# A nanobody against a greasy, charge-studded helical surface

The site on this DUF5333 domain-containing protein from Rhodobacterales poses a mixed chemical problem. Its helices present methionines, leucines and alanines, interrupted by charged side chains. A binder has to cover the greasy parts without stranding those charges away from water.

Target sequence: MTSTLMTSARMSLAALLLGAPAYATTLADDAVVFDSMVQSVVVTEVVGGCPAISVNQRRMNRLTKKMMKQISRSGYSTGQIMLLRDEAYLARIAVAADEFYRANGVVEKNESALCALGKSEIAGRTPIGKLLQE

Starting nanobody: DVQLVESGGGLVQAGGSLGLSCAASGTSINKLAVGWYRQAPGKQREMVATSLPLGLTVYADSAKGRFTISRDNAKNTVYLQMNSLKPEDTAVYYCNYLPIGPGPRIVEYWGQGTQVTVSS

Backbone model:
Amino acid sequence: MTSTLMTSARMSLAALLLGAPAYATTLADDAVVFDSMVQSVVVTEVVGGCPAISVNQRRMNRLTKKMMKQISRSGYSTGQIMLLRDEAYLARIAVAADEFYRANGVVEKNESALCALGKSEIAGRTPIGKLLQE
Amino acid sequence: DVQLVESGGGLVQAGGSLGLSCAASGTSINKLAVGWYRQAPGKQREMVATSLPLGLTVYADSAKGRFTISRDNAKNTVYLQMNSLKPEDTAVYYCNYLPIGPGPRIVEYWGQGTQVTVSS
């Protein structure tokens, strides 16, 4: 009932509302970006630690395009994108990667463990396994 | 033990170009974020360019269109190509690396810096 009193304030408020997309979901809460970063970290560590495994470059390019499209569609500012360097955000990625390794029986990230993990992920056709190849 | 060694700094005339490099040892630069920061006398250190996983790059507004960050993972080196240099680009340039550290903790590394001086 009282909302109709906002008509003239609405013209000024509409200009403010049109200029306020900055209150949308932050990059810190974007699951597509977060998951892509975690997958990239794990893939990088497996490939770096296991000579028998390499990156599936076509699939990695697809992951890159997915993340870039999400960032573009979401309209994150330069400042929001720089949250990818924020210590608290990067710690969340590190924790997620560590949880992944523990869940898969990786205690020490040595060559034997990383090769076994990578081969298991490839055989299981997991999201990470799809980014890897023997 | 991680070390970052910058090189390529020097004196250049306004409008000129300069290439910086940062060679890393004791770790791989492809793990998280590598980048360049700069600090001019009397000013706070500021981000210039950052290279993130999956090929994502971010530039300060002052660097867009003039500076290009790149990686060479085989040489474990990150580069900053600086074109159309201006006197306000004069600063000590630091390379910075954020790998995943042991356990959940992030360990941040900095180089010792290289001086870039742009004369008018």
């Amino acid at each position: 009932m009282t909302s109709t009193l906002m008509t003239s304030a609405r013209m000024s408020l509409a200009a403010l509302l049109l200029g306020a997309p900055a209150y949308a979901t932050t990059l810190a809460d974007d699951a597509v970006v977060f998951d892509s970063m975690v997958q990239s970290v794990v893939v990088t560590e497996v490939v770096g630690g296991c000579p028998a495994i390499s990156v599936n470059q076509r699939r990695m390019n697809r992951l890159t395009k997915k993340m870039m499209k999400q960032i573009s569609r979401s309209g994150y500012s330069t400042g929001q994108i720089m949250l990818l360097r924020d210590e608290a955000y990067l710690a969340r990625i590190a924790v997620a990667a560590d949880e992944f390794y523990r869940a898969n029986g990786v205690v020490e990230k040595n060559e034997s463990a990383l090769c076994a993990l990578g081969k298991s992920e490839i055989a299981g056709r997991t999201p990470i396994g799809k980014l890897l190849q023997e | 033990d991680v070390q970052l060694v910058e090189s390529g700094g020097g004196l250049v005339q306004a409008g000129g170009s300069l290439g910086l490099s940062c060679a890393a040892s004791g770790t791989s630069i492809n793990k998280l974020a590598v980048g360049w920061y700069r600090q001019a006398p009397g000013k706070q250190r500021e981000m210039v360019a950052t290279s993130l996983p999956l090929g994502l790059t971010v530039y300060a507004d002052s660097a867009k269109g003039r500076f290009t960050i790149s990686r060479d993972n085989a040489k474990n080196t990150v580069y900053l190509q600086m074109n159309s240099l201006k006197p306000e680009d004069t600063a000590v340039y630091y390379c910075n690396y954020l790998p995943i550290g042991p356990g959940p903790r992030i360990v941040e590394y900095w180089g010792q810096g290289t001086q870039v001086t742009v004369s008018s």

All structures and binding changes here are a model's predictions, not observations. Numbering runs sequentially along each chain rather than following an antibody scheme, and residues belong to the nanobody unless labelled as the target's. Each mutant is made from, and compared with, the best design so far: the parent.

## CDR2 and the surroundings of target R85

Incorporating L56→T/N96→Q/L98→M/I106→L is predicted to reduce affinity sharply. In the parent, L56 rests against target M68 and I71, N96 hydrogen-bonds to target R85, L98 lies along that arginine, and I106 covers target L90 and A91. Threonine offers less greasy surface and glutamine moves the amide outward, but the mutant cannot be placed reliably, so these remain guesses.

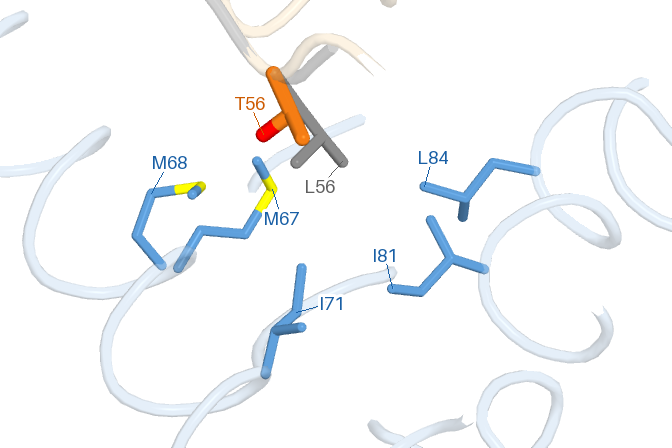
L56→T overlaid on the parent's pose near target M68 and I71, with the old side chain gray, the new one orange and target residues blue. The close-ups each come from a single predicted structure, whose polar contacts are dashed; a bond that most other predictions lack is treated as absent in the text.

Next comes L32→I/L52→H/L98→R/I100→Y. Predicted call: much weaker binding. The parent's L32, L52 and I100 meet target L90, L84 and V41, respectively. No trustworthy pose emerges, though an arginine at 98 could plausibly repel target R85.

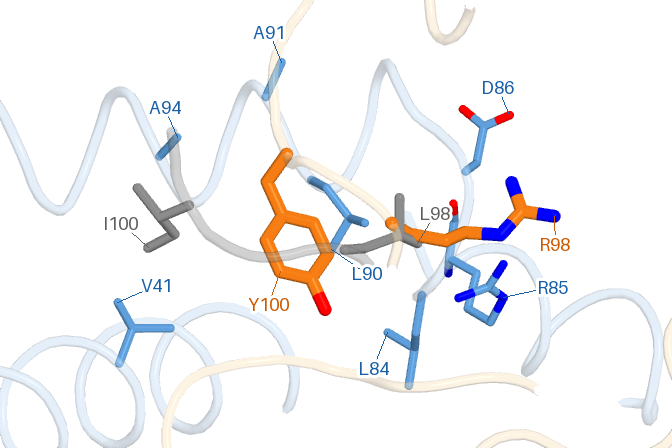
I100→Y and L98→R overlaid on the parent's pose, with target V41, R85 and L90.

L52→M/L54→Y/I100→T greatly weakens predicted binding. L54 normally nestles among target S36, S40, L63, T64 and M67, where a tyrosine ring may not fit. With the pose uncertain and two other hydrophobic contacts altered, the cause stays open.

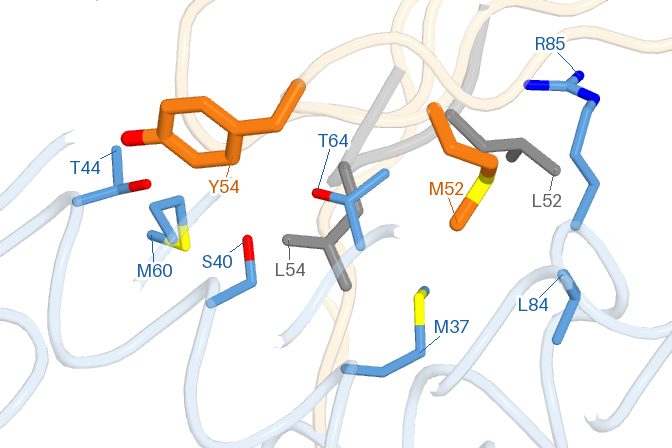
L54→Y and L52→M overlaid on the parent's pose, with target S40, T64 and L84.

Incorporating K31→H/L52→I/L54→T is expected to cut affinity heavily, and again the model finds no convincing arrangement. K31 has no steady partner, so suspicion falls on the leucines. Both replacements branch close to the backbone, and threonine may be too short and polar for the pocket L54 fills.

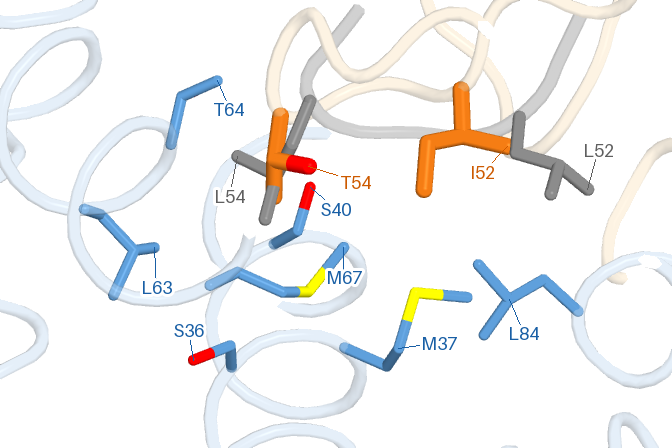
L54→T and L52→I, with target S36, S40, L63, T64, M67 and L84.

For P53→W/N96→Q/G103→I, the predicted call is weaker binding. P53 sits against target M37, N96 bonds to target R85, and G103 has no lasting contact. Added bulk or altered loop flexibility could be responsible, but the pose is too doubtful to say. The starting design remains the parent.

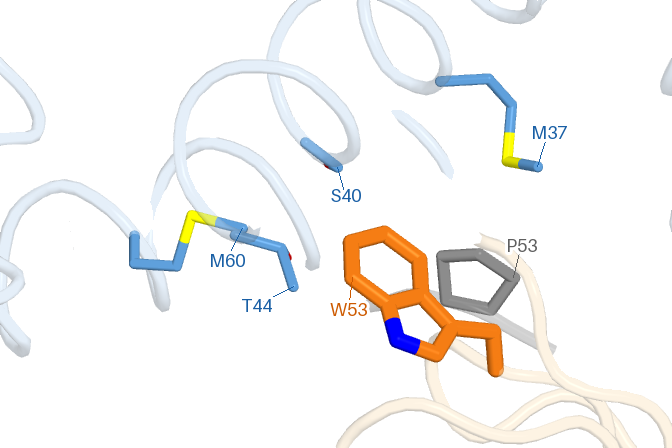
P53→W, with target M37, S40, T44 and M60.

## CDR3 and the helix around target A94

P104→A greatly improves predicted binding. Proline only grazes target A91, A94 and V95, whereas alanine settles against target A94, V95 and D98. I100 also shifts from target V41 to A94, while A33 loses its contact with target R85. Removing the rigid ring probably lets the loop lie closer to the helix. This mutant becomes the parent.

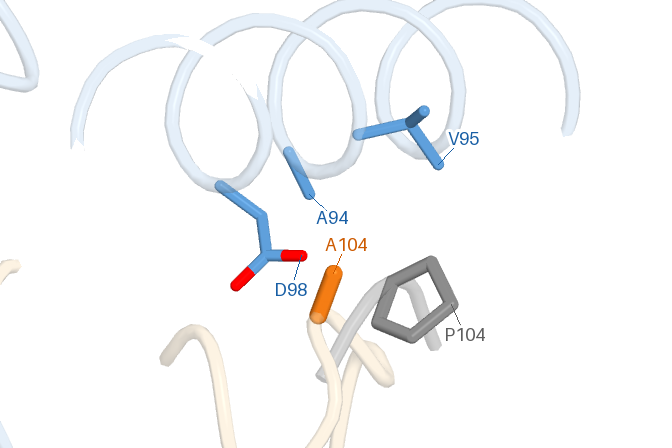
P104→A, with target A94, V95 and D98.

Incorporating A33→V/I100→V/I106→L is predicted to lower affinity steeply. V33 reaches target R85, V100 touches target L90 as well as A94, and L106 trades target A91 for E87. Meanwhile A104 lets go of target A94 and D98, and T50 leaves target R85. Together, these modest replacements may unseat CDR3.

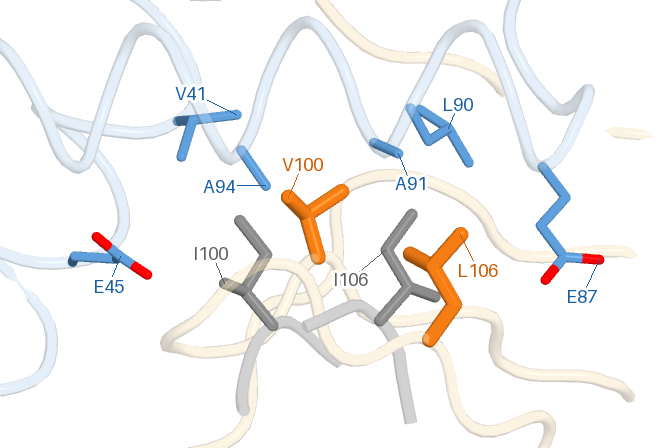
I106→L and I100→V, with target E87, L90, A91 and A94.

Next is L32→A/L52→N/I106→L. Predicted call: far weaker binding, with no dependable pose. Alanine shortens the side chain facing target L90, I106 changes shape beside that same leucine, and asparagine puts a polar amide where L52 meets target M37 and L84. Lost hydrophobic coverage is a reasonable guess.

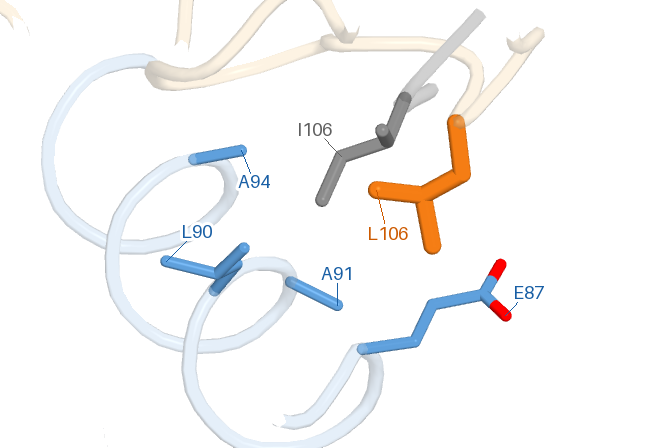
I106→L overlaid on the parent's pose, with target E87, L90, A91 and A94.

## From target M37 to the acidic edge

L56→G/N96→S/L98→W/I106→S severely weakens predicted binding. Glycine removes the side chain covering target M68 and I71, and serine at 106 offers little to target L90 and A91. Around target R85, one partner shrinks while another swells. The mutant's placement is unreliable, and the effects cannot be separated.

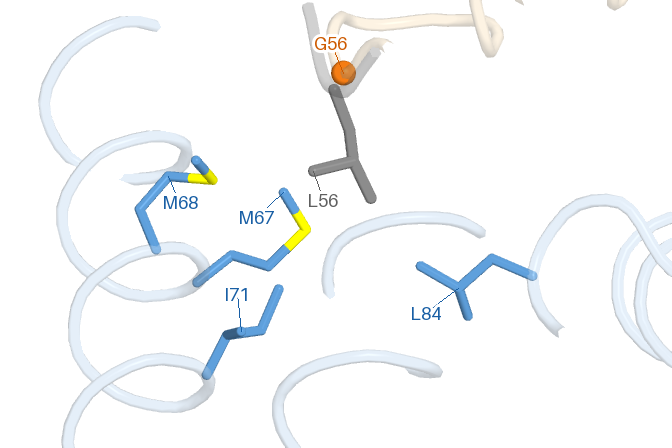
L56→G overlaid on the parent's pose, with target M67, M68, I71 and L84.

Incorporating P53→L is expected to reduce affinity. Leucine touches target M37 just as proline does, and T50, L56 and L98 gain contacts with target M82, I81 and L90, respectively. The contacts do not explain the loss.

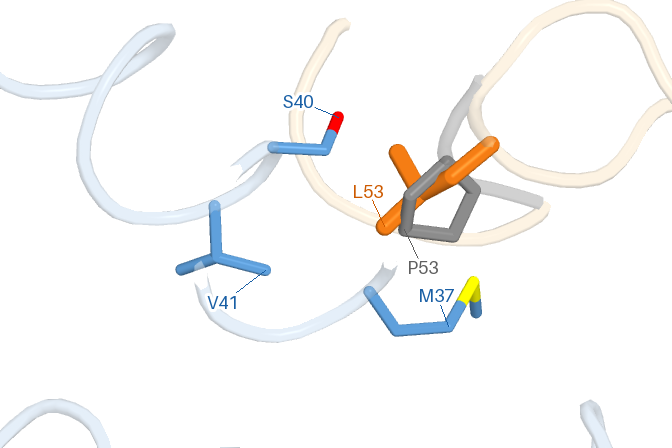
P53→L, with target M37, S40 and V41.

For I100→R, the predicted call is weaker binding. Arginine keeps isoleucine's contact with target A94, hydrogen-bonds to its backbone, and forms salt bridges with target E45 and D98. However, it also approaches the positive target K109, and A104 loses target D98. In this parent, repulsion and the cost of shedding water may outweigh the new bonds.

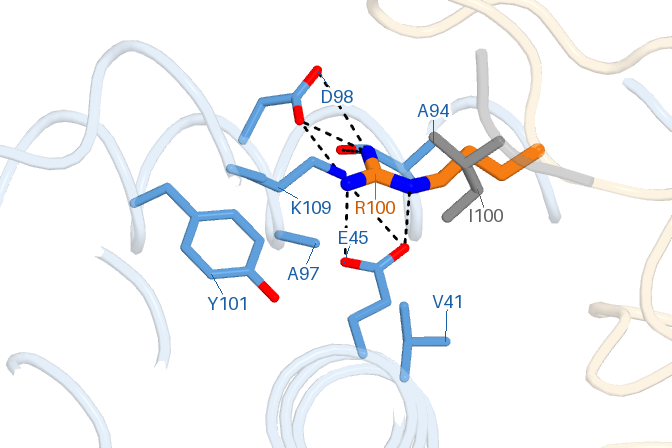
I100→R, with target E45, A94, D98 and K109.

## CDR1 and its neighbouring loops

N30→Y/L32→R/T50→S/E108→Y weakens predicted binding drastically. In the parent, N30 touches target E45, L32 meets target L90, T50 leans on target R85, and E108 brushes that arginine. Putting a charge against a leucine and removing an acid near an arginine both look costly, although no credible pose is available to check.

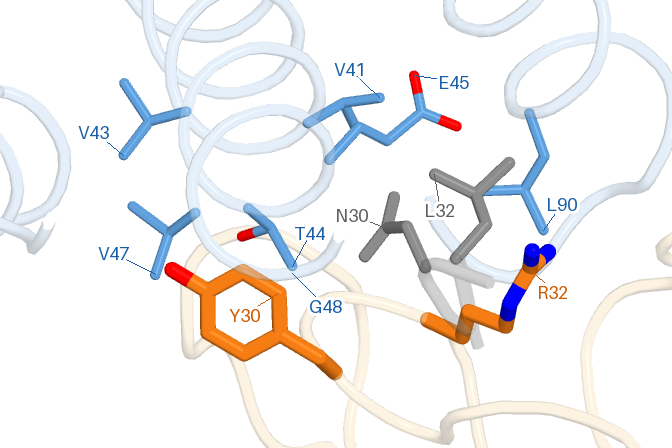
N30→Y and L32→R overlaid on the parent's pose, with target T44, E45 and L90.

Incorporating S28→N/V34→A/P53→L/I100→R is predicted to boost affinity, even though the last two each lose alone. R100 makes the same salt bridges as before, but L53 now reaches target V41 as well as M37, and N30 hydrogen-bonds to target E45. T50 moves from target R85 to M82, which M47 releases.

N28 only skims target G48, and position 34 has no steady contact before or after. The combination may seat the loops differently, but no single replacement can claim the gain. All four carry forward.

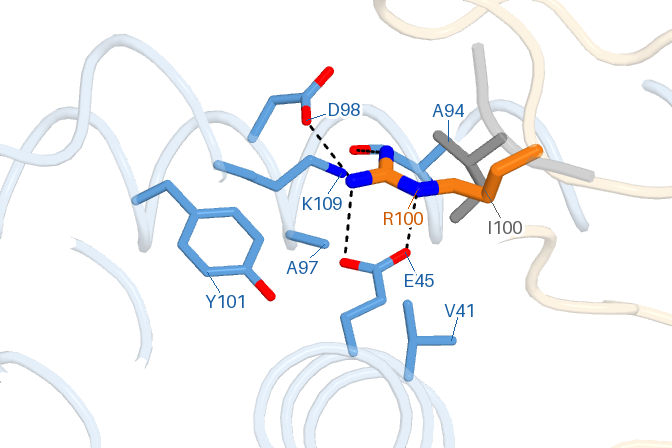
I100→R, with target V41, E45, A94, D98 and K109.

Now K31→A/A33→V/P99→I. Predicted call: stronger binding. Where alanine just brushes target R85 and L90, V33 presses against both. V58 gains target I81 and N30 loses target T44, while positions 31 and 99 remain without steady partners.

Better filling at 33 is plausible, but that valine also appears in an earlier losing mutant, so its companions or the changed parent may matter. This mutant becomes the parent.

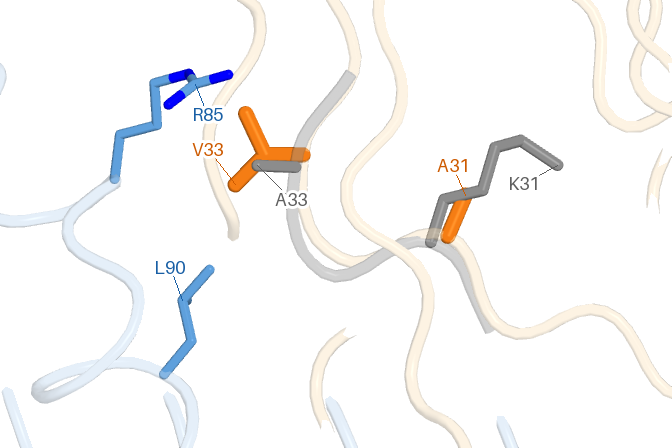
A33→V and K31→A, with target R85 and L90.

## Across the hydrophobic face

V33→G/L52→F/G103→N/I106→G greatly weakens predicted binding. The glycines give up target R85 and L90 at position 33, and target E87, L90 and A91 at 106. N103 loses a faint touch on target A94 and D98. F52 adds target I81 and M82 to leucine's contacts, but N30 leaves target E45 and L53 leaves target V41. The stripped side chains probably cost more than the ring can supply.

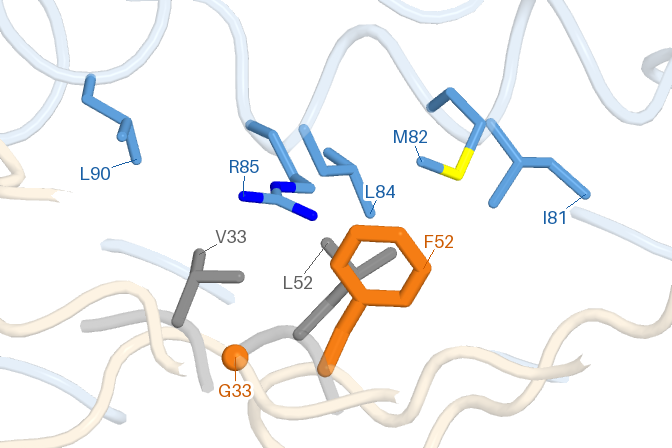
L52→F and V33→G, with target I81, M82, L84, R85 and L90.

Incorporating L98→F is expected to leave affinity about the same. The ring keeps leucine's contacts with target R85 and L90 and adds target E87. L53 gains target I93 and I106 gains target A94, but L32 loses target L90. These shifts seem to cancel, and the parent keeps its leucine.

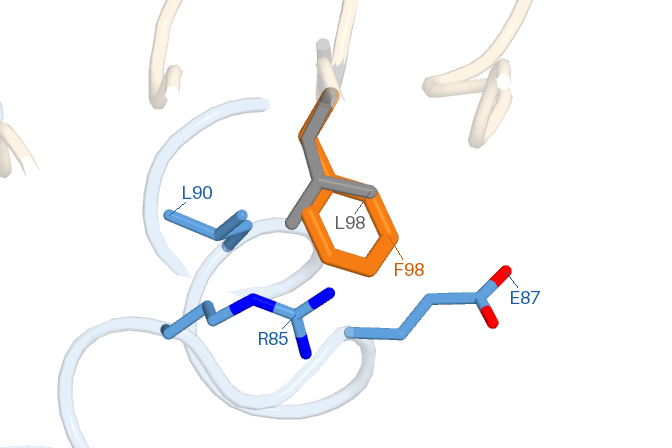
L98→F, with target R85, E87 and L90.

For L56→F/Y59→D/R100→L/I106→L, the predicted call is much weaker binding. F56 extends beyond target M68 and I71 to M37, M67 and L84. However, L100 keeps only target A94 and loses the salt bridges, L106 drops target E87, and D59 loses tyrosine's light touch on target T78. Y37's hydrogen bond and L98's contact with target R85 also disappear. Wider greasy coverage apparently cannot make up for these losses.

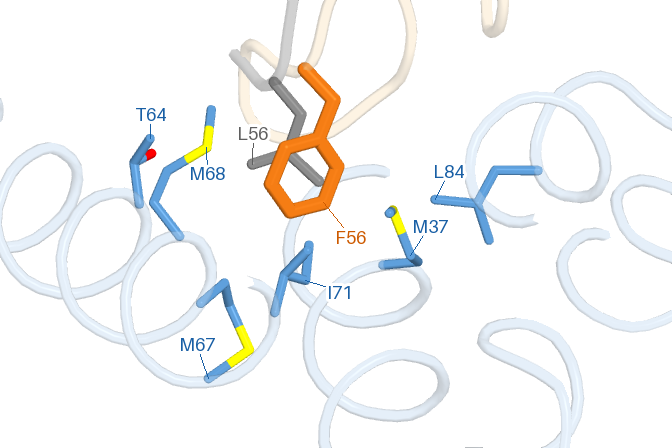
L56→F, with target M37, M67, M68, I71 and L84.

A31→K/L53→P/R100→I, which restores three starting residues, weakens predicted binding. P53 keeps target M37 but loses V41, I100 keeps target A94 without arginine's polar bonds, and V58 releases target I81. Position 31 has no steady partner either way. This suggests that L53 and R100 are useful in this parent, though the lysine's share is unknown.

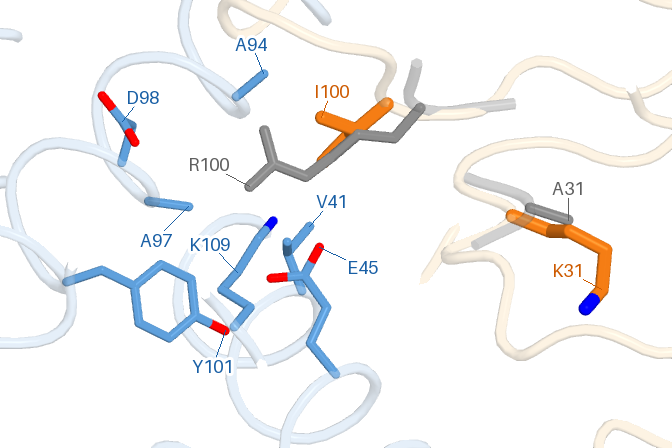
R100→I and A31→K, with target E45, A94, D98 and K109.

## What this target wants

The best design carries S28→N/K31→A/A33→V/V34→A/P53→L/P99→I/I100→R/P104→A. It is predicted to bind far better than the start, with a confidently modelled interface.

Final sequence: DVQLVESGGGLVQAGGSLGLSCAASGTNINALVAGWYRQAPGKQREMVATSLLLGLTVYADSAKGRFTISRDNAKNTVYLQMNSLKPEDTAVYYCNYLIRGPGARIVEYWGQGTQVTVSS

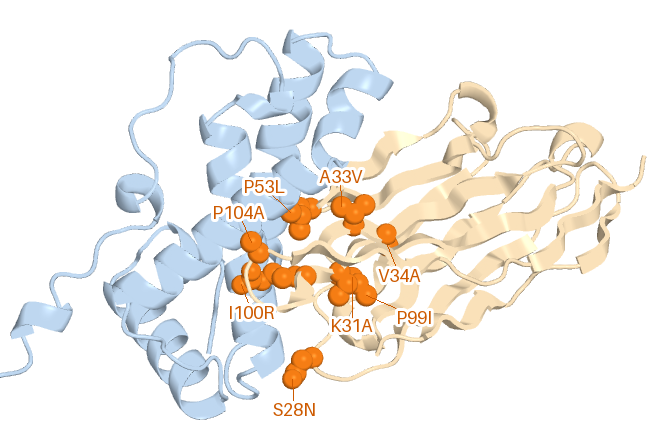
The final complex, with the target pale blue, the nanobody pale orange and side chains that differ from the start as orange spheres.

The predictions favor an aliphatic CDR2: L52 against target L84, L53 against target M37 and V41, L54 in the pocket by target S40 and L63, L56 against target M68 and I71, and V58 against target I81 and M82. A second hydrophobic group, L32, V33, L98 and I106, surrounds target L90. Phenylalanine is tolerated at 98 without a clear gain.

They also favor partners for the target's charges. Y37 and N96 hydrogen-bond to target R85, and E108 forms a salt bridge with it. N30 bonds to target E45, while R100 bridges target E45 and D98. R100 and L53 belong to a package, since each lowers predicted affinity when added alone. The clearest single preference is for alanine over proline at 104, beside target V95.

The changes to avoid are those that strip the hydrophobic side chains or make them polar. Every mutant altering 52, 54, 56, 96 or 106 loses predicted affinity, even with swaps as mild as I106→L. None of those positions is changed alone, so the predictions favor keeping them without showing that each is indispensable.